The target is an HTH cro/C1-type domain-containing protein.

Target sequence (residues cited without a prefix): MRNRLRELRTERGWTQEELGNKLGVSRYAVLALETDKHDPSLDLAYRLSSVFRLPLEQIFDNPYWQE

Starting antibody Fv (chains prefixed H: and L:, each numbered sequentially): VH: QVQLVQSGAEVKKPGASVKVSCKASGYNLTTYDINWVRQATGQGLEWMGWMNPELGWIGYAQKFQGRVTMTRNTSISTAYMELSSLRSEDTAVYYCARFYDEDDDSTGEGTDVWGQGTTVTVSS VL: QSVLTQPPSVSAAPGQKVTISCSGSSSNIGEHSVYWYQQLPGTAPKLLIYSNNKRASGIPDRFSGSKSGTSATLGITGLQTGDEADYYCGTDTDGSNEHFVFGGGTKLTVL

Predicted complex (target, then binder):
């Protein structure tokens, strides 16, 4: 799923390890998300929304509705 | 004591498959990623891939795509790596490892954890 | 051939100092933490350095690490015969199929 995770993380000065710690996953899981290797569960997506304090649509591109 | 204990040595013929097990003890397997690394005799370390045992997420090195499968059985704290279509070049020691993450050191090890290695010999 | 380049071997006398280099790129060392591993003959690798310059538990302070740009360096002072081993750098990478990479390794001989 196309996303802005790397941009959002680096804007905040966080390492992949630091973001992983906030999410309860490893840096490899963060890298897998950033490079579109695996889709997050809905639970993990909302944890990302909470960590970044952004709606999901500002983190992930919705390929079905992009207004 | 935190450790990773691997299955015993294997001798295989070309074209066969091998499945190496890696049992975690002293901690919950789902807490940390497992990496697989191999080393042919007299050669360097070669990263094969990783798994998040909680999510079931995997990543394979390009060289092994299509031949490697990483799985786990969390009820017995065990991760697995299966390599198919074996060739003589696959003769190596195979390691499972828990790489170190300083932000996630809940067991207090302060370092990485490696299995003892599993020798796989592919010969005709 | 590794994307992280290390010298194949280095040597020095007991008590001396050596450095081992690791050259990478912006997509690996440039963006990610560097790890250093020691592999004594016949054993599994062991972590020496993480986060570019931090020592793993139990590693003496004569082992040090540093990173500059896309290169990293392991320093070993006060060389002992027990330091004779293979040394590997490692780091994450942004490659779509490669999440981690090891250097080709450096054999340290203590003469």
């Amino acid at each position: 799923m196309r996303n802005r995770l790397r941009e959002l993380r680096t804007e905040r000065g966080w390492t992949q390890e630091e973001l992983g710690n906030k999410l309860g996953v490893s840096r490899y899981a963060v890298l897998a998300l950033e490079t579109d290797k695996h889709d997050p569960s809905l639970d993990l997506a909302y944890r990302l929304s909470s960590v970044f304090r952004l709606p999901l649509e500002q983190i992930f591109d919705n390929p079905y509705w992009q207004e | 004591q935190v450790q990773l204990v691997q299955s015993g040595a294997e001798v295989k013929k070309p074209g066969a498959s091998v499945k190496v097990s890696c049992k975690a003890s002293g901690y919950n397997l789902t807490t940390y990623d497992i990496n697989w690394v191999r080393q042919a005799t007299g050669q360097g370390l070669e990263w094969m891939g990783w798994m998040n045992p909680e999510l079931g997420w995997i990543g394979y090195a390009q060289k092994f795509q299509g031949r490697v499968t990483m799985t786990r059985n969390t009820s017995i704290s065990t991760a697995y790596m299966e390599l198919s279509s074996l060739r003589s070049e696959d003769t190596a020691v195979y390691y499972c490892a828990r790489f170190y993450d300083e932000d996630d050191d809940s067991t207090g090890e302060g370092t990485d954890v490696w299995g003892q290695g599993t020798t796989v010999t592919v010969s005709s | 051939q590794s994307v992280l380049t290390q010298p194949p071997s280095v040597s020095a006398a007991p008590g001396q100092k050596v450095t081992i280099s690791c050259s990478g790129s912006s997509s690996n060392i440039g963006e990610h933490s560097v790890y250093w591993y020691q592999q004594l003959p016949g054993t599994a690798p062991k972590l020496l350095i993480y986060s570019n310059n931090k020592r793993a538990s139990g590693i003496p302070d004569r082992f040090s690490g540093s990173k500059s740009g896309t290169s990293a360096t392991l320093g070993i002072t006060g060389l002992q015969t027990g330091d004779e081993a293979d040394y590997y750098c490692g780091t994450d990478t942004d490659g779509s199929n490669e999440h981690f990479v090891f250097g080709g390794g450096t054999k340290l001989t203590v003469l």

All structures and binding changes described here are computational predictions, not laboratory observations.

## Variant 1: Two charge edits

Introducing lysine in place of H:Asp33 and aspartate in place of L:Tyr35 sharply lowered predicted affinity, leaving the starting design as the incumbent, the best so far. H:Asp33 had hydrogen-bonded to Ser26, and L:Tyr35 had bonded to and rested against Arg27. The variant had no reliable pose, so the damage could not be traced to either edit.

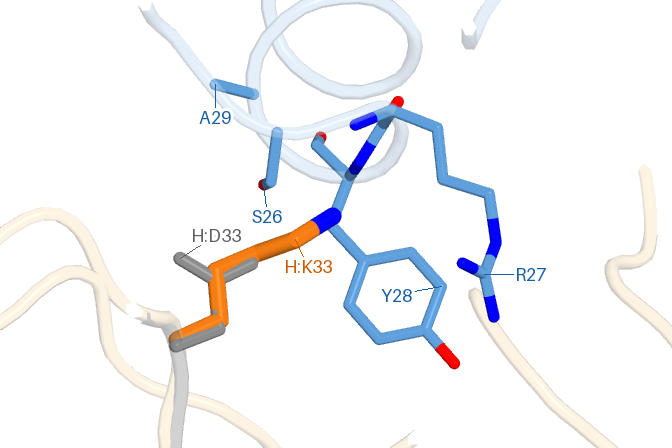
Lysine (orange) in place of H:Asp33 (gray), overlaid on the incumbent's pose, with target residues Ser26 to Ala29 in blue. Here and below, any dashes link polar atoms that lie close in one sampled model; some don't hold up in repeat predictions, and the text doesn't count them.

## Variant 2: A smaller ring at H:50

Tyrosine in place of H:Trp50 was worth a look, because it hardly moved predicted binding. The smaller ring held Tyr28 but gave up Ala29. New contacts nearby, including a hydrogen bond from H:Asn52 to Ser26, may have compensated. The edit was not kept.

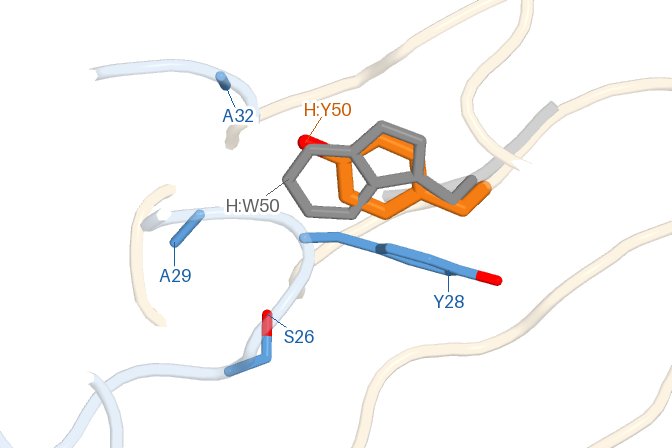
Tyrosine in place of H:Trp50, with Ser26, Tyr28, Ala29 and Ala32.

## Variant 3: Along a target loop

With histidine in place of H:Ile58 and glutamine in place of L:Ser96, predicted binding was about the same, and the incumbent stayed. H:His58 preserved the backbone hydrogen bond to His38 and added packing, while L:Gln96 lost the backbone bond to Lys37. The effects may have cancelled.

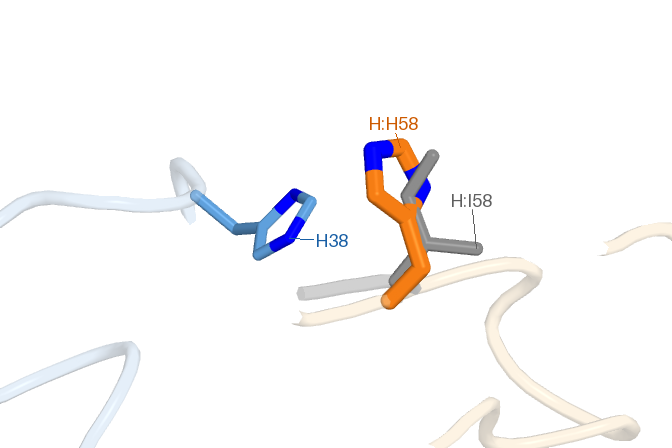
Histidine in place of H:Ile58, beside His38.

## Variant 4: Two conservative edits

With phenylalanine in place of L:Tyr35 and threonine in place of L:Ser96, modelled binding persisted essentially unchanged, and neither edit was kept. Lacking a hydroxyl, L:Phe35 only grazed Arg27, and L:Thr96 made no lasting contact. Both original hydrogen bonds looked dispensable.

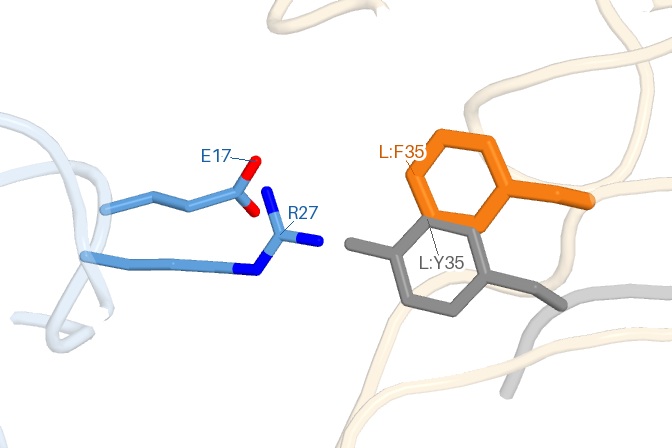
Phenylalanine in place of L:Tyr35, with Glu17 and Arg27.

## Variant 5: Aromatics in CDR-L3

The variant with phenylalanine in place of L:Asp94 and tryptophan in place of L:Ser96 was a weaker predicted binder than the incumbent and was dropped. The old residues had made a salt bridge with Arg6 and a backbone bond to Lys37, respectively. Bulky rings may suit these charged neighbours poorly, though no trustworthy pose emerged to show it.

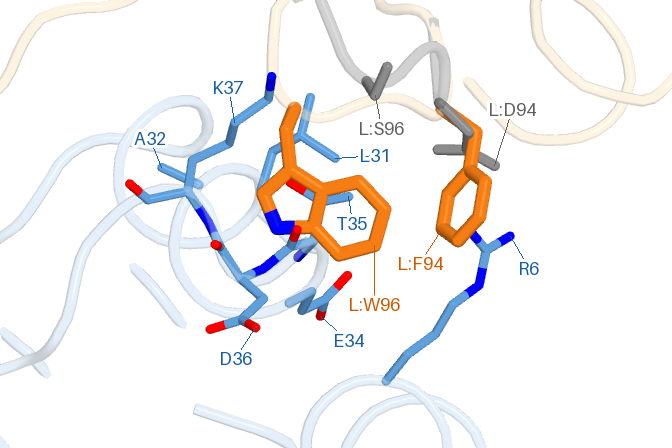
Phenylalanine in place of L:Asp94 and tryptophan in place of L:Ser96, overlaid on the incumbent's pose near Arg6 and Lys37.

## Variant 6: L:96 alone

The variant with only threonine in place of L:Ser96 was expected to bind about as well as the incumbent, which stayed. It traded the backbone bond to Lys37 for packing. Set beside variant 4, this suggested that phenylalanine at L:35 had also been roughly neutral.

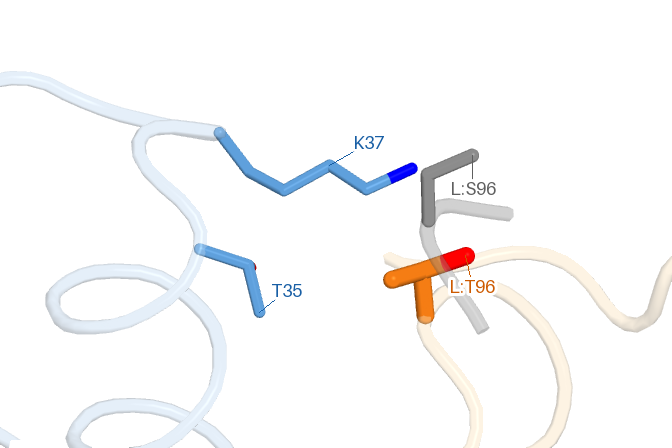
Threonine in place of L:Ser96, with Thr35 and Lys37.

## Variant 7: A ring and an acid

Introducing tyrosine in place of L:His32 and glutamate in place of L:Ser96 greatly raised predicted affinity, making this the new incumbent. The histidine had only brushed Gln16, whereas L:Tyr32 lay against Arg27. L:Glu96 formed a salt bridge with Lys37, supplying a negative charge that serine, glutamine, threonine and tryptophan all lacked.

L:Thr93 also gained a backbone bond to Arg27, while the L:Tyr35 bond to Arg27 and the L:Asp94 bridge to Arg6 were among the losses. Either edit, or both, could have driven the improvement.

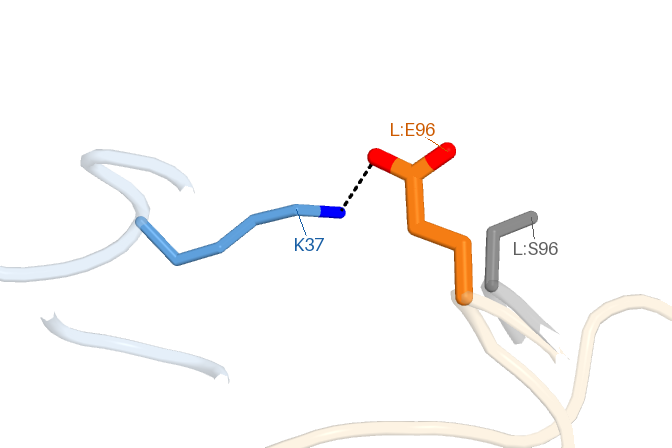
Glutamate in place of L:Ser96 beside Lys37, with the previous binder overlaid on the new pose.

## Variant 8: H:35 and H:58

Proline in place of H:Asn35 with valine in place of H:Ile58 deserved a look, because it severely impaired predicted binding. Both were discarded. The contacts explained little: H:Asn35 had scarcely reached Tyr28, and H:Val58 kept the backbone bond to His38. Proline, which lacks a backbone NH, may have distorted the strand supporting the binding site.

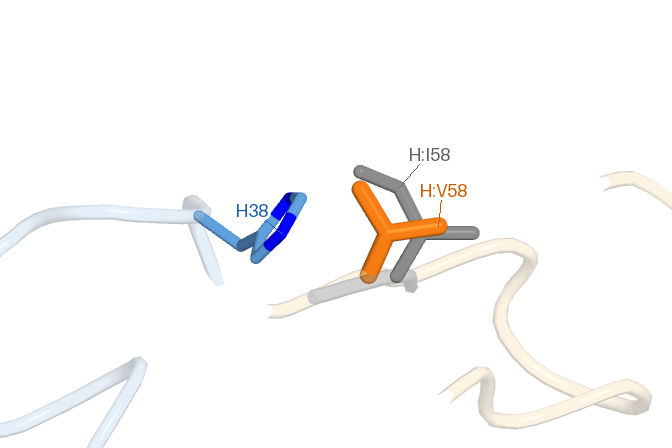
Valine in place of H:Ile58, beside His38.

## Variant 9: L:96 and L:99

With serine back in place of L:Glu96 and asparagine in place of L:His99, predicted binding was far weaker, so the incumbent stood. The Lys37 salt bridge disappeared, as did the histidine's packing against Tyr28 and backbone bond to Arg27. This fitted a role for the glutamate without isolating it.

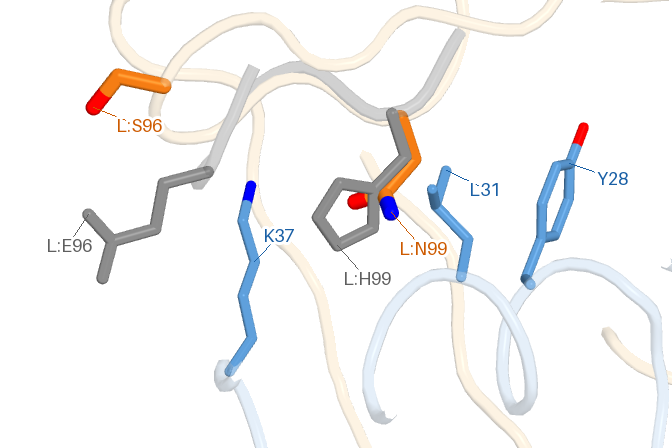
Asparagine in place of L:His99 and serine in place of L:Glu96 near Tyr28, Leu31 and Lys37, with the incumbent overlaid on the new pose.

## Variant 10: Aliphatics in CDR-H2

With leucine in place of H:Trp50 and valine in place of H:Asn52, modelled binding deteriorated badly, and the pair was rejected. The tryptophan had covered Tyr28 and Ala29, while the asparagine had only skimmed Val25. Since tyrosine had been tolerated, H:50 may need an aromatic ring, but the pose was uncertain and the valine could share the blame.

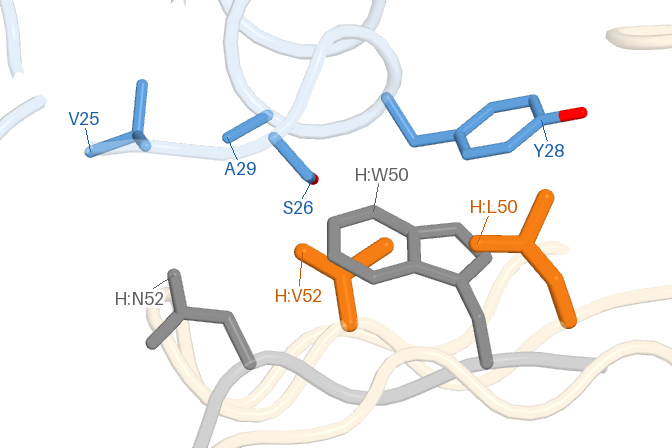
Leucine in place of H:Trp50 and valine in place of H:Asn52, with Val25, Ser26, Tyr28 and Ala29.

## Variant 11: H:57 and L:93

The variant with threonine in place of H:Trp57 and tyrosine in place of L:Thr93 was a much weaker predicted binder than the incumbent and was set aside. The tryptophan had spanned a largely hydrophobic patch of Ala29, Ala32, Leu33, His38, Pro40 and Leu44, probably too much for threonine to cover. With no dependable pose, the fate of L:93's backbone bond to Arg27 was unknown.

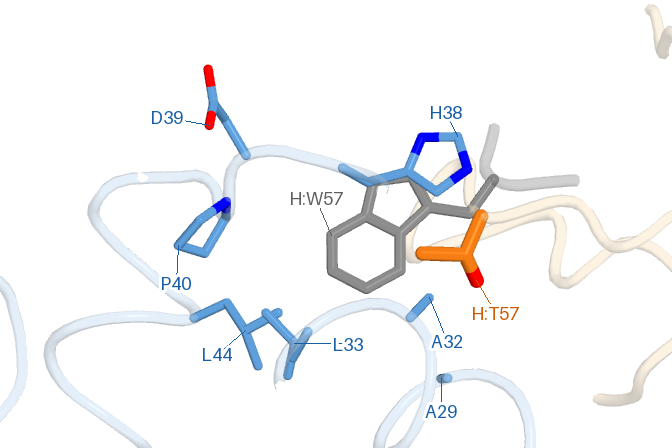
Threonine in place of H:Trp57, overlaid on the incumbent's pose near Ala29, Leu33 and His38.

## Variant 12: H:57 and H:103

The variant with histidine in place of H:Trp57 and threonine in place of H:Asp103 was expected to bind far less avidly than the incumbent and went no further. No convincing pose emerged. Histidine may have been too small and polar for the patch. Replacing H:Asp103 removed a like charge near Glu17, but also a side chain hydrogen-bonded to Asn21.

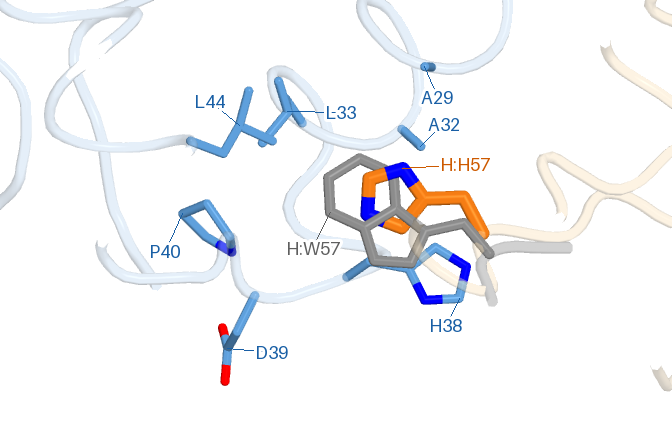
Histidine in place of H:Trp57, overlaid on the incumbent's pose near Ala29, Leu33 and His38.

## Variant 13: H:57 alone

Introducing phenylalanine in place of H:Trp57 raised predicted affinity and gave a new incumbent. The ring kept Ala29, Leu33 and His38, added Asp39, and let go of Ala32, Pro40 and Leu44. Across the interface, L:Asn97 regained a hydrogen bond to Lys37 and L:Glu96 reached Thr35. Although it touched fewer residues, a compact nonpolar ring may have let both chains settle better.

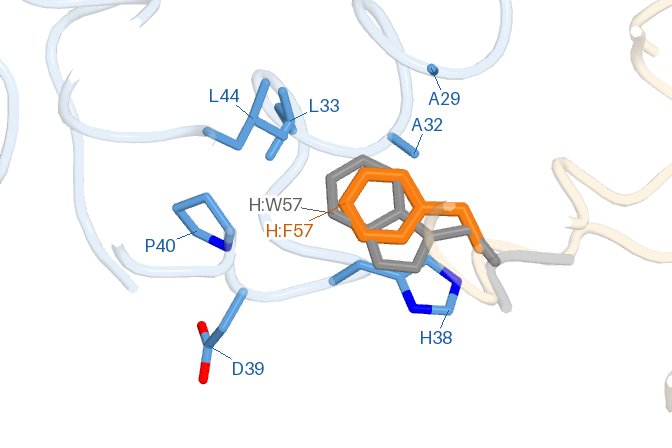
Phenylalanine in place of H:Trp57, with Ala29, Leu33, His38 and Asp39.

## Variant 14: H:56 and L:93

Serine in place of H:Gly56 with tyrosine in place of L:Thr93 merited a look, because it greatly impaired predicted binding. Neither was kept. The glycine had hardly touched His38, and the threonine had bonded to Arg27 through backbone. Altered loop shape was a plausible cause, though no reliable pose could confirm it. Tyrosine at L:93 had now featured in two large losses, never alone.

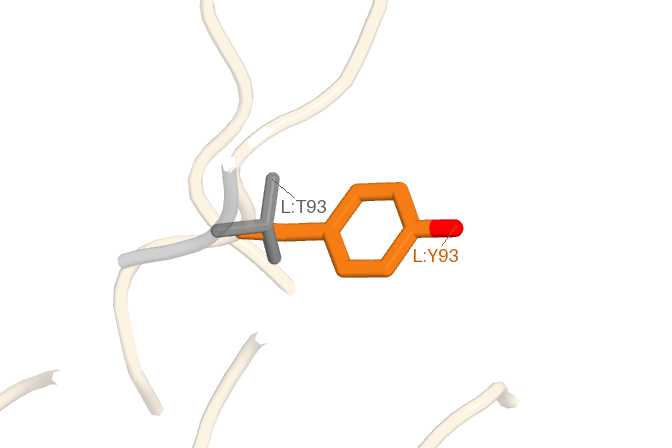
Tyrosine in place of L:Thr93, overlaid on the incumbent's pose, with no target residue close enough to draw.

## Variant 15: Shifting a charge

With asparagine in place of L:Asp92 and glutamate in place of L:Thr93, computed binding deteriorated steeply, and the incumbent remained. L:Asp92 had formed a salt bridge with Arg27 and a hydrogen bond to Tyr28, nestling against both. An acid one position along apparently could not stand in, although the pose was too uncertain to show why.

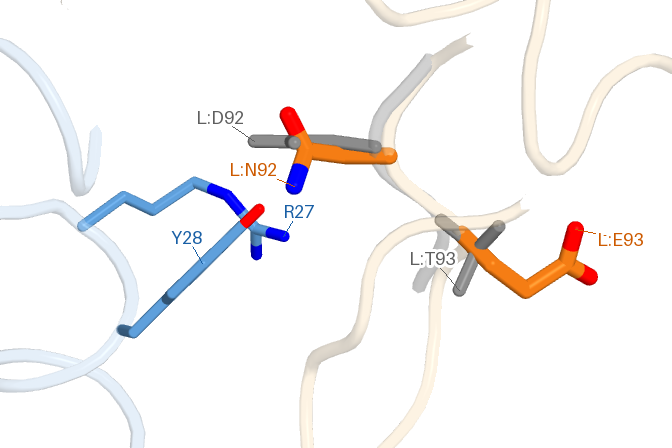
Asparagine in place of L:Asp92 and glutamate in place of L:Thr93, overlaid on the incumbent's pose beside Arg27 and Tyr28.

## Variant 16: Around Tyr28

With glutamine in place of H:Asn35 and leucine in place of L:His99, predicted binding was stronger, and both edits joined the incumbent. H:Gln35 remained at the fringe of Tyr28. L:Leu99 lost Leu31 but kept the Tyr28 packing and Arg27 backbone bond that asparagine had lacked in variant 9. Elsewhere, L:Glu96 gained a backbone bond to Lys37. These small shifts did not clearly explain the gain.

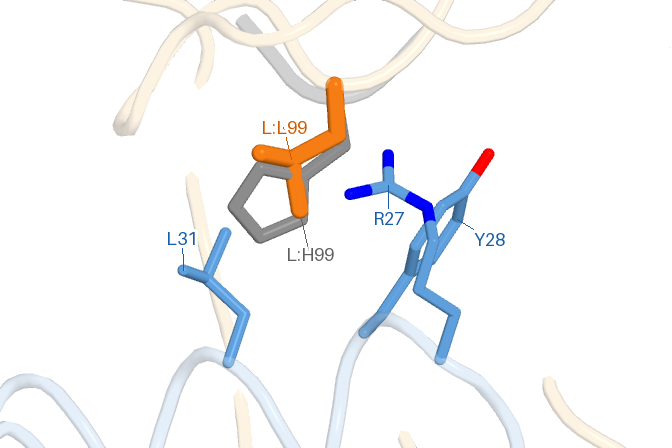
Leucine in place of L:His99, with Arg27, Tyr28 and Leu31.

## Variant 17: H:57 and H:58

The variant with methionine in place of H:Phe57 and glutamine in place of H:Ile58 was a weaker predicted binder than the incumbent and was not adopted. Methionine held Ala29, Leu33 and His38 but missed Asp39, and H:Leu55 slipped off Leu44. The backbone bond from H:58 to His38 survived. A flexible chain may fill the patch less well than a ring, though the glutamine could also have contributed.

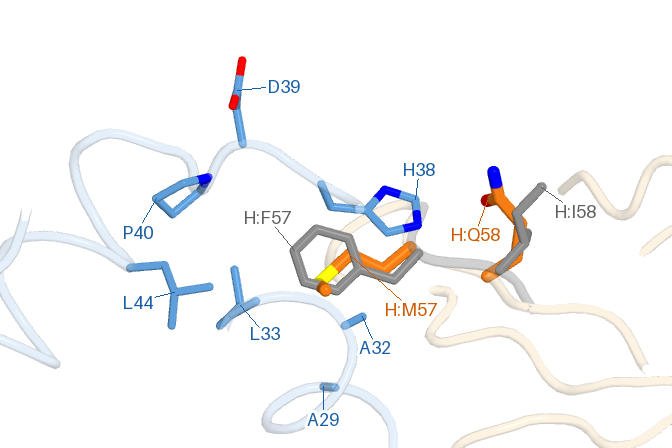
Methionine in place of H:Phe57 and glutamine in place of H:Ile58, with Ala29, Leu33, His38, Asp39 and Leu44.

## What this target wants

The best design was variant 16, predicted to bind far better than the start. It carried L:Tyr32, L:Glu96, H:Phe57, H:Gln35 and L:Leu99.

Final sequence: VH: QVQLVQSGAEVKKPGASVKVSCKASGYNLTTYDIQWVRQATGQGLEWMGWMNPELGFIGYAQKFQGRVTMTRNTSISTAYMELSSLRSEDTAVYYCARFYDEDDDSTGEGTDVWGQGTTVTVSS VL: QSVLTQPPSVSAAPGQKVTISCSGSSSNIGEYSVYWYQQLPGTAPKLLIYSNNKRASGIPDRFSGSKSGTSATLGITGLQTGDEADYYCGTDTDGENELFVFGGGTKLTVL

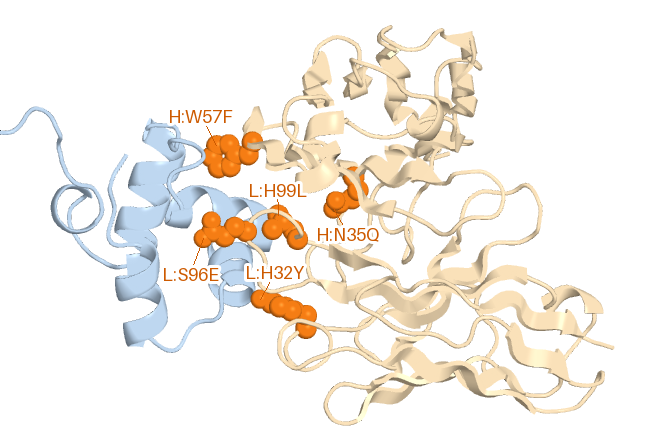
The final complex, with the target pale blue, the binder pale orange and the changed side chains as orange spheres.

The predictions favored surrounding the helical residues Arg27 and Tyr28 with aspartate at L:92, aromatic rings at L:32 and H:50, and a side chain that packs, such as leucine, at L:99. At the patch around Ala29, Leu33 and His38, they preferred a hydrophobic ring at H:57, where phenylalanine gave the only gain traceable to a single edit. The best design also placed glutamate at L:96 by Lys37 and retained H:Asp33 and H:Asp103 as hydrogen-bond partners for Ser26 and Asn21.

The warnings all came from paired edits and so were less certain. The predictions disfavored small polar residues at H:57, losing the ring at H:50, lysine at H:33, moving the acid off L:92, aromatics at L:93, L:94 and L:96, and edits liable to strain the backbone, such as proline at H:35 or replacing H:Gly56.